# Fitting a helical minibinder to a MarR family regulator

The surface covered by the binder ran from an arginine-rich helix, across a loop of proline, alanine and leucine, to the edges of neighboring helices. It offered both positive charge and nonpolar patches. The target was a MarR family transcriptional regulator from Actinomycetes, and the binder was a 74-residue minibinder.

Target sequence: MHRSSELRELAPVLRDLNRLLLRTGPRQAGIAPLPPSEADLLRLIVHQPGLSPGRLAAAMQMKPSNISAALRHLAELGLVSRQVDPADRRSGRVLPTDRAVENARRIEDARARMLEEALGDLAPHQVEAILRAVPALRALERALHARTERAAGAAGGVAERPSGRDGKAG

Starting binder sequence: SDEELSDEELEEILRRLEEELERLLSSDSSTDDLYRLYMAAHDFYYDYGDYLSEDQEMRVYRIFSRLYRRLANN

Predicted complex (target, then binder):
């Protein structure tokens, strides 16, 4: 009961926080903001360079055609490149450009400063609770991701992606 | 739809965003004004994105893309 009510609030709270950080961080860094879906895709590419478009589509839960269009657009903007294996043109690896990596770092630094200032308006026990939660929230993200991978593997099977049972199921 | 906008209301808001975009792009607008429009479009998309038609979603995406190009060139 208590957990059920708090669980219903968790996703909206995370969504609202993410919306605020996404819409304000680029301005604080002096960087033009991308469309929301492309910003999320680029963030994944920066953090996990070298994934194939198929693996990116799976991770983003997007259709392959939508990923291809987004990647083409990001490449036109100078934010990603595709490293093609000359022996196998179907297996590409998507890399961020130096500009994308530098922009991401500056945006994250700006977001950290924004969060630090906002935390200064909170009570100390609230600050402590938020900071202590960071590792747990990261674990939750991995758990949700793993469940998404199992669902995608069960539905269609990606030959290049390891499909397997995940021992982290709670 | 007591807590949600009708299709007509969604279209009206989107049209206003598009009109503001054209106004800002046709002039030497400040980065503050461009970011203000970005934030309004961002909030609209986050609040109503699940209710948009394919046409409306494409138009919202186009707002973001054109703002990006304008801001990236400034």
């Amino acid at each position: 009961m208590h957990r059920s009510s708090e669980l219903r609030e968790l996703a909206p709270v995370l969504r609202d926080l993410n919306r605020l950080l996404l819409r304000t961080g680029p301005r604080q860094a002096g960087i033009a903001p991308l469309p929301p879906s492309e910003a999320d895709l680029l963030r994944l590419i920066v953090h996990q360079p070298g994934l194939s478009p198929g693996r990116l589509a799976a991770a983003m839960q997007m259709k392959p055609s939508n990923i291809s269009a987004a990647l083409r657009h990001l490449a036109e903007l100078g934010l990603v490149s595709r490293q093609v294996d000359p022996a196998d043109r179907r297996s590409g690896r998507v890399l961020p450009t130096d500009r994308a990596v530098e922009n991401a770092r500056r945006i994250e630094d700006a977001r950290a400063r924004m969060l630090e200032e906002a935390l200064g308006d909170l009570a100390p026990h609230q600050v402590e609770a938020i900071l202590r939660a960071v590792p747990a929230l990261r674990a939750l993200e991995r758990a949700l991701h793993a469940r998404t991978e199992r669902a995608a593997g069960a539905a269609g099977g990606v030959a290049e992606r390891p499909s397997g049972r995940d021992g982290k199921a709670g | 739809s007591d807590e949600e906008l009708s299709d007509e209301e969604l279209e009206e808001i989107l049209r206003r965003l598009e009109e503001e975009l054209e106004r800002l792009l046709s002039s030497d607008s400040s980065t503050d004004d461009l970011y203000r429009l970005y934030m309004a479009a961002h909030d609209f998309y986050y609040d109503y994105g699940d209710y948009l038609s394919e046409d409306q979603e494409m138009r919202v995406y186009r707002i973001f893309s054109r703002l990006y190009r304008r801001l990236a060139n400034n």

Structures and outcomes alike were computed, not measured, with each mutation's effect inferred from a model of the complex.

At the start, the binder's second helix lay along the target's Arg15, Arg19, Arg23 and Arg27. Its third helix covered the target loop from Ala32 to Pro35 and reached Glu38, His73 and Leu77. Each trial mutated the running best, initially the starting design.

## Trial 1. p.His42Phe/p.Glu54Asp

His42, in the binder's second helix, rested against the target's Arg19, Arg23 and Pro36. Glu54, in the third, had no lasting target contact. With both mutations, the design was predicted to be a stronger binder and became the running best.

Phe42 kept the histidine's partners and added the target's Leu22, while Asp54 remained unengaged. Nearby, binder Tyr46 left Pro36 and gained a hydrogen bond to the Arg15 backbone. A nonpolar ring plausibly suited the leucine, proline and arginine stems, although neither mutation was tested alone.

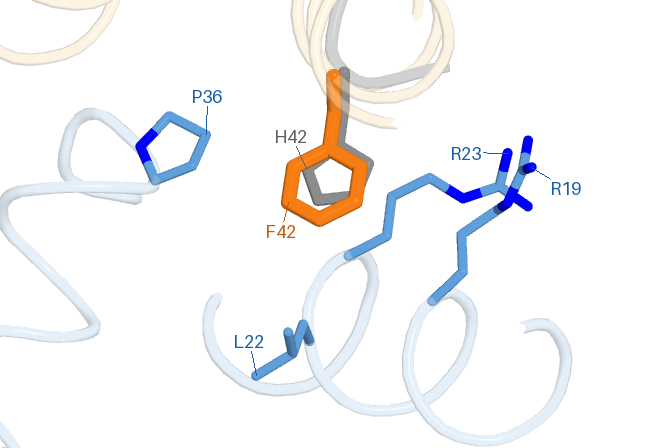
The p.His42Phe site with target Arg19, Leu22, Arg23 and Pro36, showing the old side chain in gray, the new in orange and the target in blue. The close-ups each come from a single predicted structure, whose polar contacts are dashed; the text follows the consensus of the predictions, so the two can differ.

## Trial 2. p.Met39Asn

Met39, in the binder's second helix, leaned against the target's Arg23. The variant's predicted grip tightened greatly, and the mutation was carried forward.

Asn39 touched the same arginine, and binder Tyr61 lost its hydrogen bond to the target's His73. These contacts did not explain the gain, though a short polar side chain may have suited the charged surroundings better than methionine.

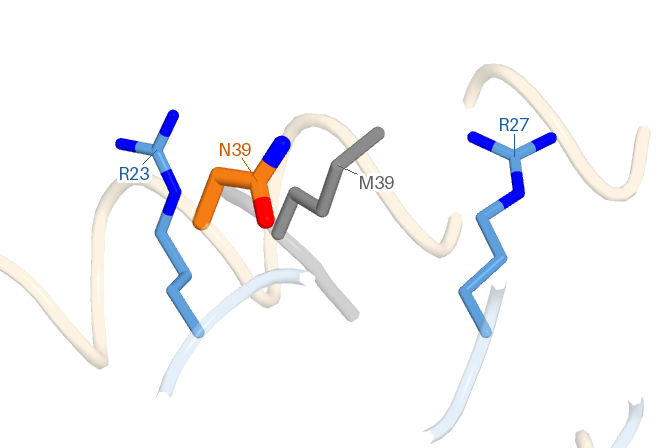
The p.Met39Asn site with target Arg23 and Arg27.

## Trial 3. p.Tyr46Phe/p.Tyr68Arg

Binder Tyr46 lay against the target's Arg15 and Arg19 and hydrogen-bonded to Arg15 and Asn18. Tyr68, in the third helix, covered the target's Ala32, Pro33, Leu34 and Leu77. Predicted binding moved sharply downward, and the pair was discarded.

Phe46 kept its packing and its own backbone's bond to Arg15, but lost the bonds to Asn18 and the Arg15 backbone. Arg68 hydrogen-bonded to the Pro33 backbone but no longer nestled against Pro33 or Leu34. Either the missing hydroxyl or a charge on the nonpolar patch could have been responsible.

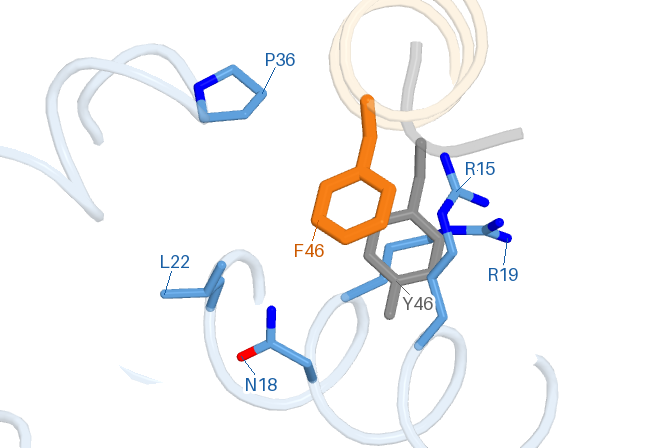
The p.Tyr46Phe site with target Arg15, Asn18, Arg19, Leu22 and Pro36.

## Trial 4. p.Asp32Glu

Asp32, in the binder's second helix, formed a salt bridge with the target's Arg27. With glutamate swapped in, the design was expected to bind much like the running best, which stayed in place.

Glu32 preserved the bridge. The flexible arginine could apparently accommodate an acid of either length.

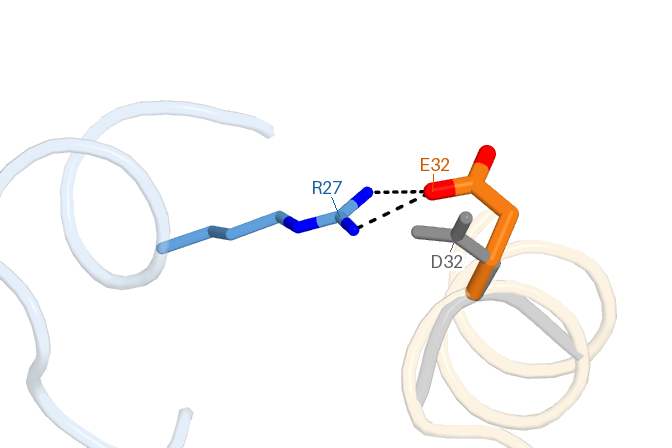
The p.Asp32Glu site with target Arg27.

## Trial 5. p.Asp43Leu/p.Tyr61Ile

Binder Asp43 formed a salt bridge with the target's Arg23. Tyr61, in the third helix, contacted the target's Pro35 and hydrogen-bonded to Glu38. The modelled grip loosened greatly, and neither mutation was kept.

Leu43 only grazed Arg19 and Arg23, Ile61 only grazed Ser37 and Glu38, and binder Tyr38 slipped off Arg23. Removing an acid from among arginines and uncovering Pro35 were both plausible costs.

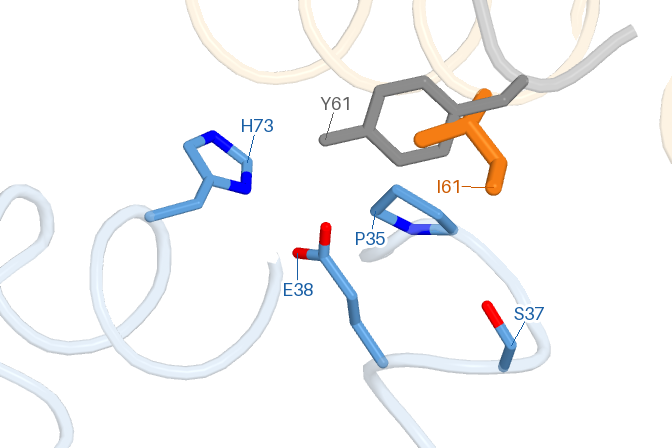
The p.Tyr61Ile site with target Pro35, Ser37, Glu38 and His73.

## Trial 6. p.Leu5Trp

Leu5, in a loop near the binder's amino terminus, had no regular contact with the target. Predicted binding moved in neither direction, and leucine was retained.

Trp5 also stayed clear of the target, so its larger ring presumably had nothing to bury itself against.

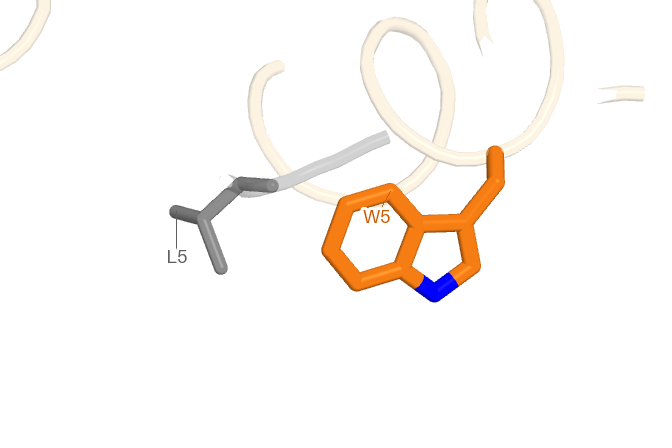
The p.Leu5Trp site, with the old binder laid onto the new pose and no target residue close enough to draw.

## Trial 7. p.Phe42Ile/p.Tyr68Leu

Binder Phe42 sat among the target's Arg19, Leu22, Arg23 and Pro36, while Tyr68 spanned the target's loop and Leu77. Swapping in both mutations gave a far weaker predicted binder, which was set aside.

The variant could not be placed reliably on the target, so its contacts were unknown. Both replacements were hydrophobic, suggesting that ring shape or reach mattered at one or both sites.

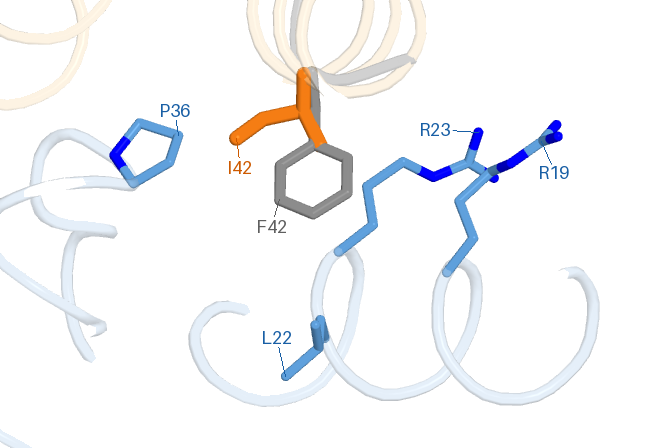
The p.Phe42Ile site with target Arg19, Leu22, Arg23 and Pro36, the variant laid onto the earlier design's pose.

## Trial 8. p.Val60Leu/p.Ser65Val

Both positions lay in the binder's third helix. Val60 made no lasting target contact, and Ser65 just brushed the target's Pro35. The predicted grip tightened, and this variant became the running best.

Leu60 remained out of contact, while Val65 lightly touched Pro35 and His73. Such small changes hardly explained the result. Leucine may have supported the helix, or valine may have suited the interface's edge better than serine.

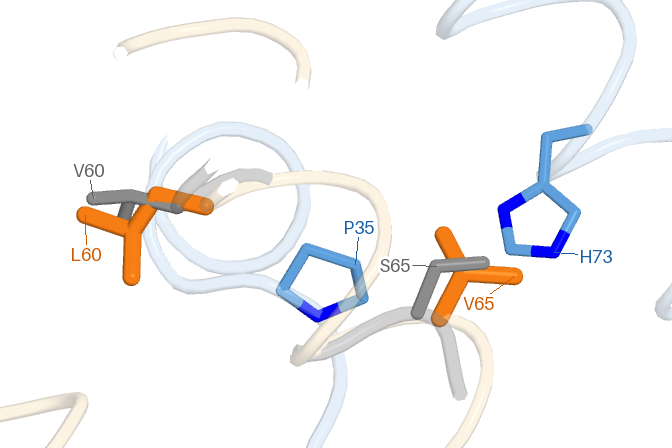
The p.Val60Leu/p.Ser65Val sites with target Pro35 and His73.

## Trial 9. p.Asp43Glu/p.Asp47Gln

In the running best, binder Asp43 formed salt bridges with the target's Arg19 and Arg23, and Asp47 with Arg15 and Arg19. Computed binding showed no clear shift, so both aspartates stayed.

Glu43 maintained its bridges, whereas neutral Gln47 made only a hydrogen bond to Arg15. Binder Tyr38 and Tyr46 each lost a contact, and Val65 settled against the target's His73. The charge at position 47 seemed dispensable, at least with glutamate at 43.

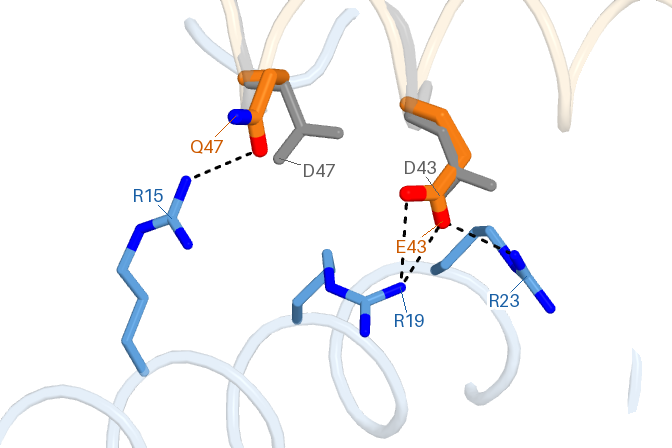
The p.Asp43Glu/p.Asp47Gln sites with target Arg15, Arg19 and Arg23.

## Trial 10. p.Tyr61Leu

Binder Tyr61 lay against the target's Pro35 and Glu38, hydrogen-bonding to the latter. The leucine variant was predicted to bind about as well as the running best and was not adopted.

Leu61 gave up Glu38 but still covered Pro35, which suggested that the hydrogen bond was optional. The loss in trial 5 might therefore have come from removing Asp43, from isoleucine's failure to cover Pro35, or from both.

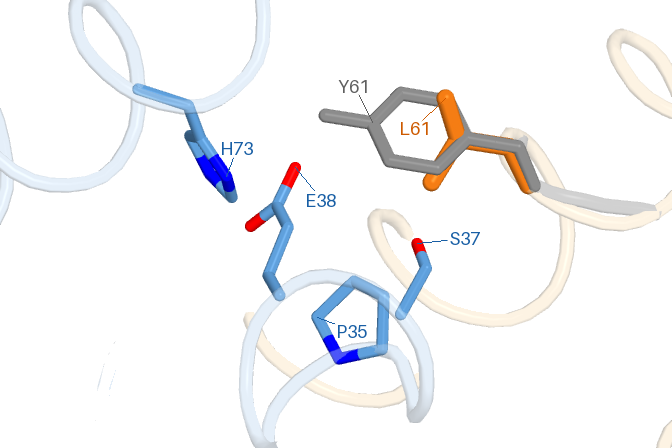
The p.Tyr61Leu site with target Pro35, Ser37, Glu38 and His73.

## Trial 11. p.Tyr38Phe/p.Tyr68Asp

Tyr38, in the binder's second helix, touched the target's Arg23 and Pro33, and Tyr68 covered Ala32 through Leu34 and Leu77. The modelled grip loosened sharply, leaving the running best unchanged.

Phe38 retained only Pro33. Asp68 abandoned the nonpolar patch and hydrogen-bonded to the target's His73, while binder Arg69 gained a salt bridge with the target's Glu76. These polar contacts apparently could not replace the lost packing, though the cost could not be assigned to one mutation.

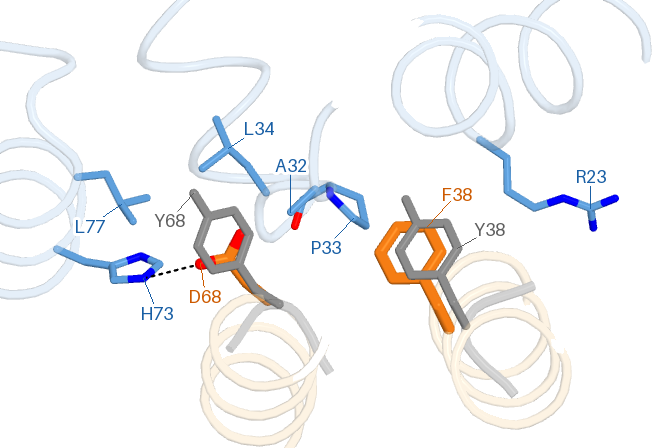
The p.Tyr38Phe/p.Tyr68Asp sites with target Arg23, Ala32, Pro33, Leu34, His73 and Leu77.

## Trial 12. p.Tyr35Glu/p.Phe42Gln

Tyr35, in the binder's second helix, rested against the target's Arg27 and Pro33, and Phe42 occupied its site beside Leu22 and Pro36. Predicted binding moved downward, and the pair was dropped.

Glu35 formed a salt bridge with Arg27 but left Pro33. Gln42 only skimmed Leu22, Arg23 and Pro36. Neighboring contacts rearranged too, with binder Tyr46 losing its hydrogen bonds to Arg15. The loss of aromatic packing probably outweighed the new charge pair.

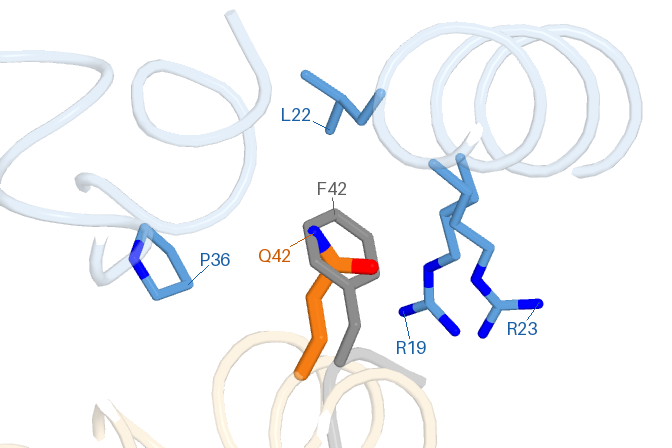
The p.Phe42Gln site with target Arg19, Leu22, Arg23 and Pro36.

## Trial 13. p.Tyr46Phe

Binder Tyr46 lay along the target's Arg15 and Arg19, with hydrogen bonds to Arg15 and Asn18. With phenylalanine swapped in alone, predicted binding was about level with the running best, which kept its tyrosine.

Phe46 preserved the packing and its own backbone's hydrogen bond, so the hydroxyl's bonds appeared to add little. This pointed to Arg68 as the likelier cause of the drop in trial 3, although the background design had since changed.

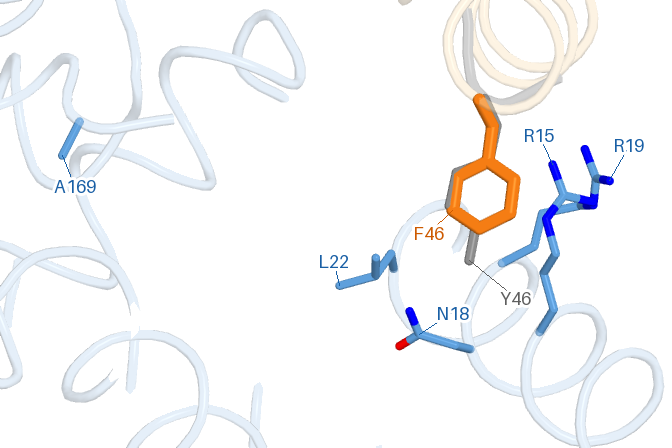
The p.Tyr46Phe site with target Arg15, Asn18, Arg19, Leu22 and Ala169.

## Trial 14. p.Asp50Ala

Asp50, in the binder's second helix, had no persistent partner on the target. The predicted grip neither tightened nor loosened, and aspartate stayed.

Ala50 was equally unengaged. An acid without a steady partner apparently contributed little, even facing an arginine-rich target.

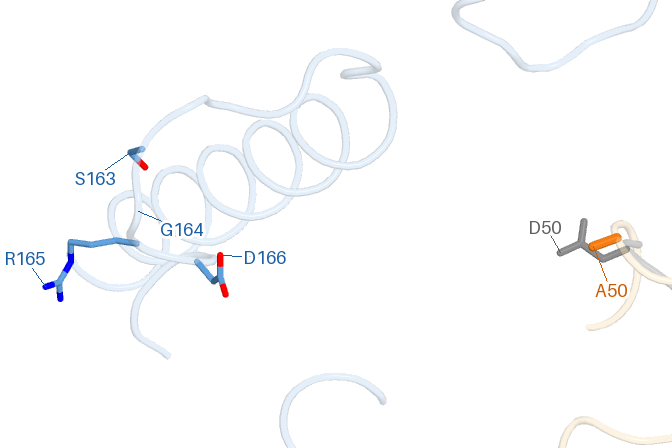
The p.Asp50Ala site with target Ser163, Gly164, Arg165 and Asp166.

## Trial 15. p.Tyr35Trp

Binder Tyr35 contacted the target's Arg27 and Pro33. Computed binding went neither up nor down appreciably, and the mutation was not carried forward.

Trp35 kept both partners and also reached the target's Pro26. There was room for a larger ring, but tyrosine may already have covered the useful surface.

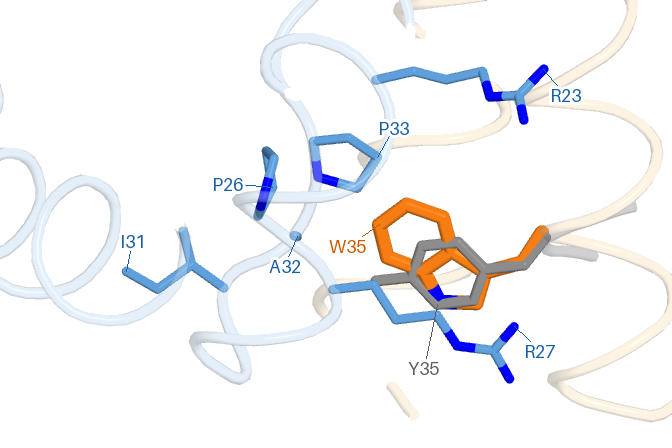
The p.Tyr35Trp site with target Arg23, Pro26, Arg27, Ile31, Ala32 and Pro33.

## Trial 16. p.Phe42Met/p.Ala72Arg

Binder Phe42 spanned the target's Arg19, Leu22, Arg23 and Pro36, and Ala72, in the third helix, lightly touched the target's Ala32. The doubly mutated design was predicted to be a weaker binder and was not kept.

Met42 held only Pro36, Arg72 came close to the target's Arg99, and binder Tyr46 lost its bond to Asn18. Thinner packing and repulsion between like charges could each have contributed.

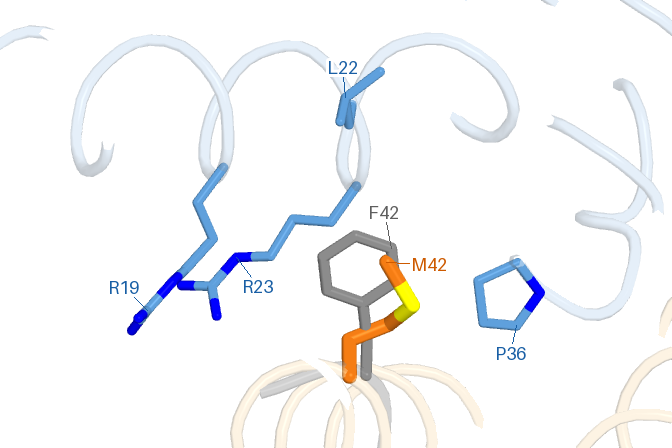
The p.Phe42Met site with target Arg19, Leu22, Arg23 and Pro36.

## Trial 17. p.Tyr68His

Binder Tyr68 covered the target's Ala32, Pro33, Leu34 and Leu77. The variant's modelled grip was essentially unchanged, and the running best stood.

His68 stayed against Ala32 and Leu77 and hydrogen-bonded to the backbone of Ala32 and Pro33, perhaps offsetting its reduced packing. Arg68 had made similar contacts in a much poorer variant, so a flat, largely uncharged ring may have been the distinguishing feature.

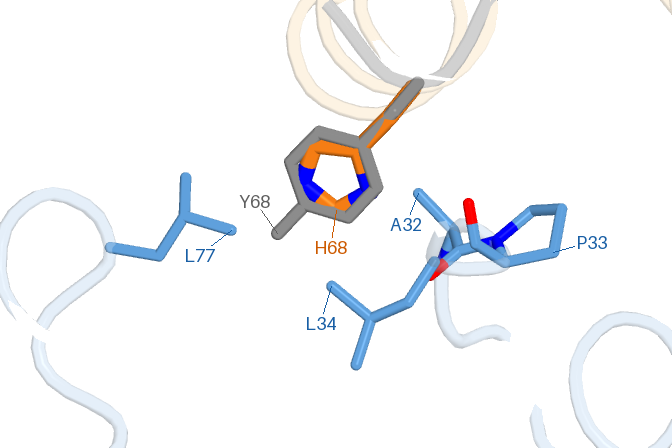
The p.Tyr68His site with target Ala32, Pro33, Leu34 and Leu77.

## The resulting design and what the target favored

The overall best design came from trial 8 and carried p.Met39Asn/p.His42Phe/p.Glu54Asp/p.Val60Leu/p.Ser65Val. It was predicted to bind far better than the starting design, with a confidently modelled interface in which binder Asp54 now formed a salt bridge with the target's Lys63.

Final binder sequence: SDEELSDEELEEILRRLEEELERLLSSDSSTDDLYRLYNAAFDFYYDYGDYLSDDQEMRLYRIFVRLYRRLANN

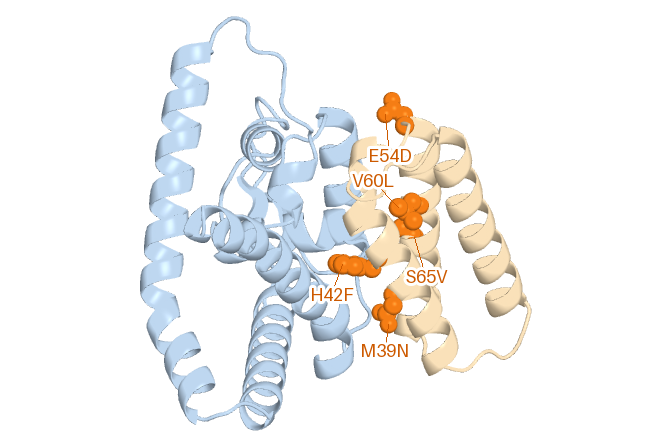
The whole final complex, with the target in pale blue, the binder in pale orange and side chains that differ from the start as orange spheres.

The predictions favored aromatic rings over the target's nonpolar surfaces: phenylalanine at binder position 42, against Leu22 and Pro36, and tyrosine or histidine at 68, over the loop and Leu77. Every variant lacking a ring at either site fared worse, though each carried a second mutation. Position 35 accepted tyrosine or tryptophan, 46 tyrosine or phenylalanine, and 61 tyrosine or leucine. Binder Tyr38, Tyr45, Phe64 and Leu71 completed the cover of the target's prolines but were never varied alone.

Along the target's arginines, the predictions favored asparagine over methionine at binder position 39, the clearest single gain. Acids of either length served at 32 and 43, while 47 tolerated glutamine alongside Glu43. Leu60 with Val65 helped for reasons that remained unclear. The changes to avoid, all inferred from paired mutations, were charged residues at 68, nonaromatic residues at 42, leucine at 43 combined with isoleucine at 61, and a positive charge at 72 near the target's Arg99.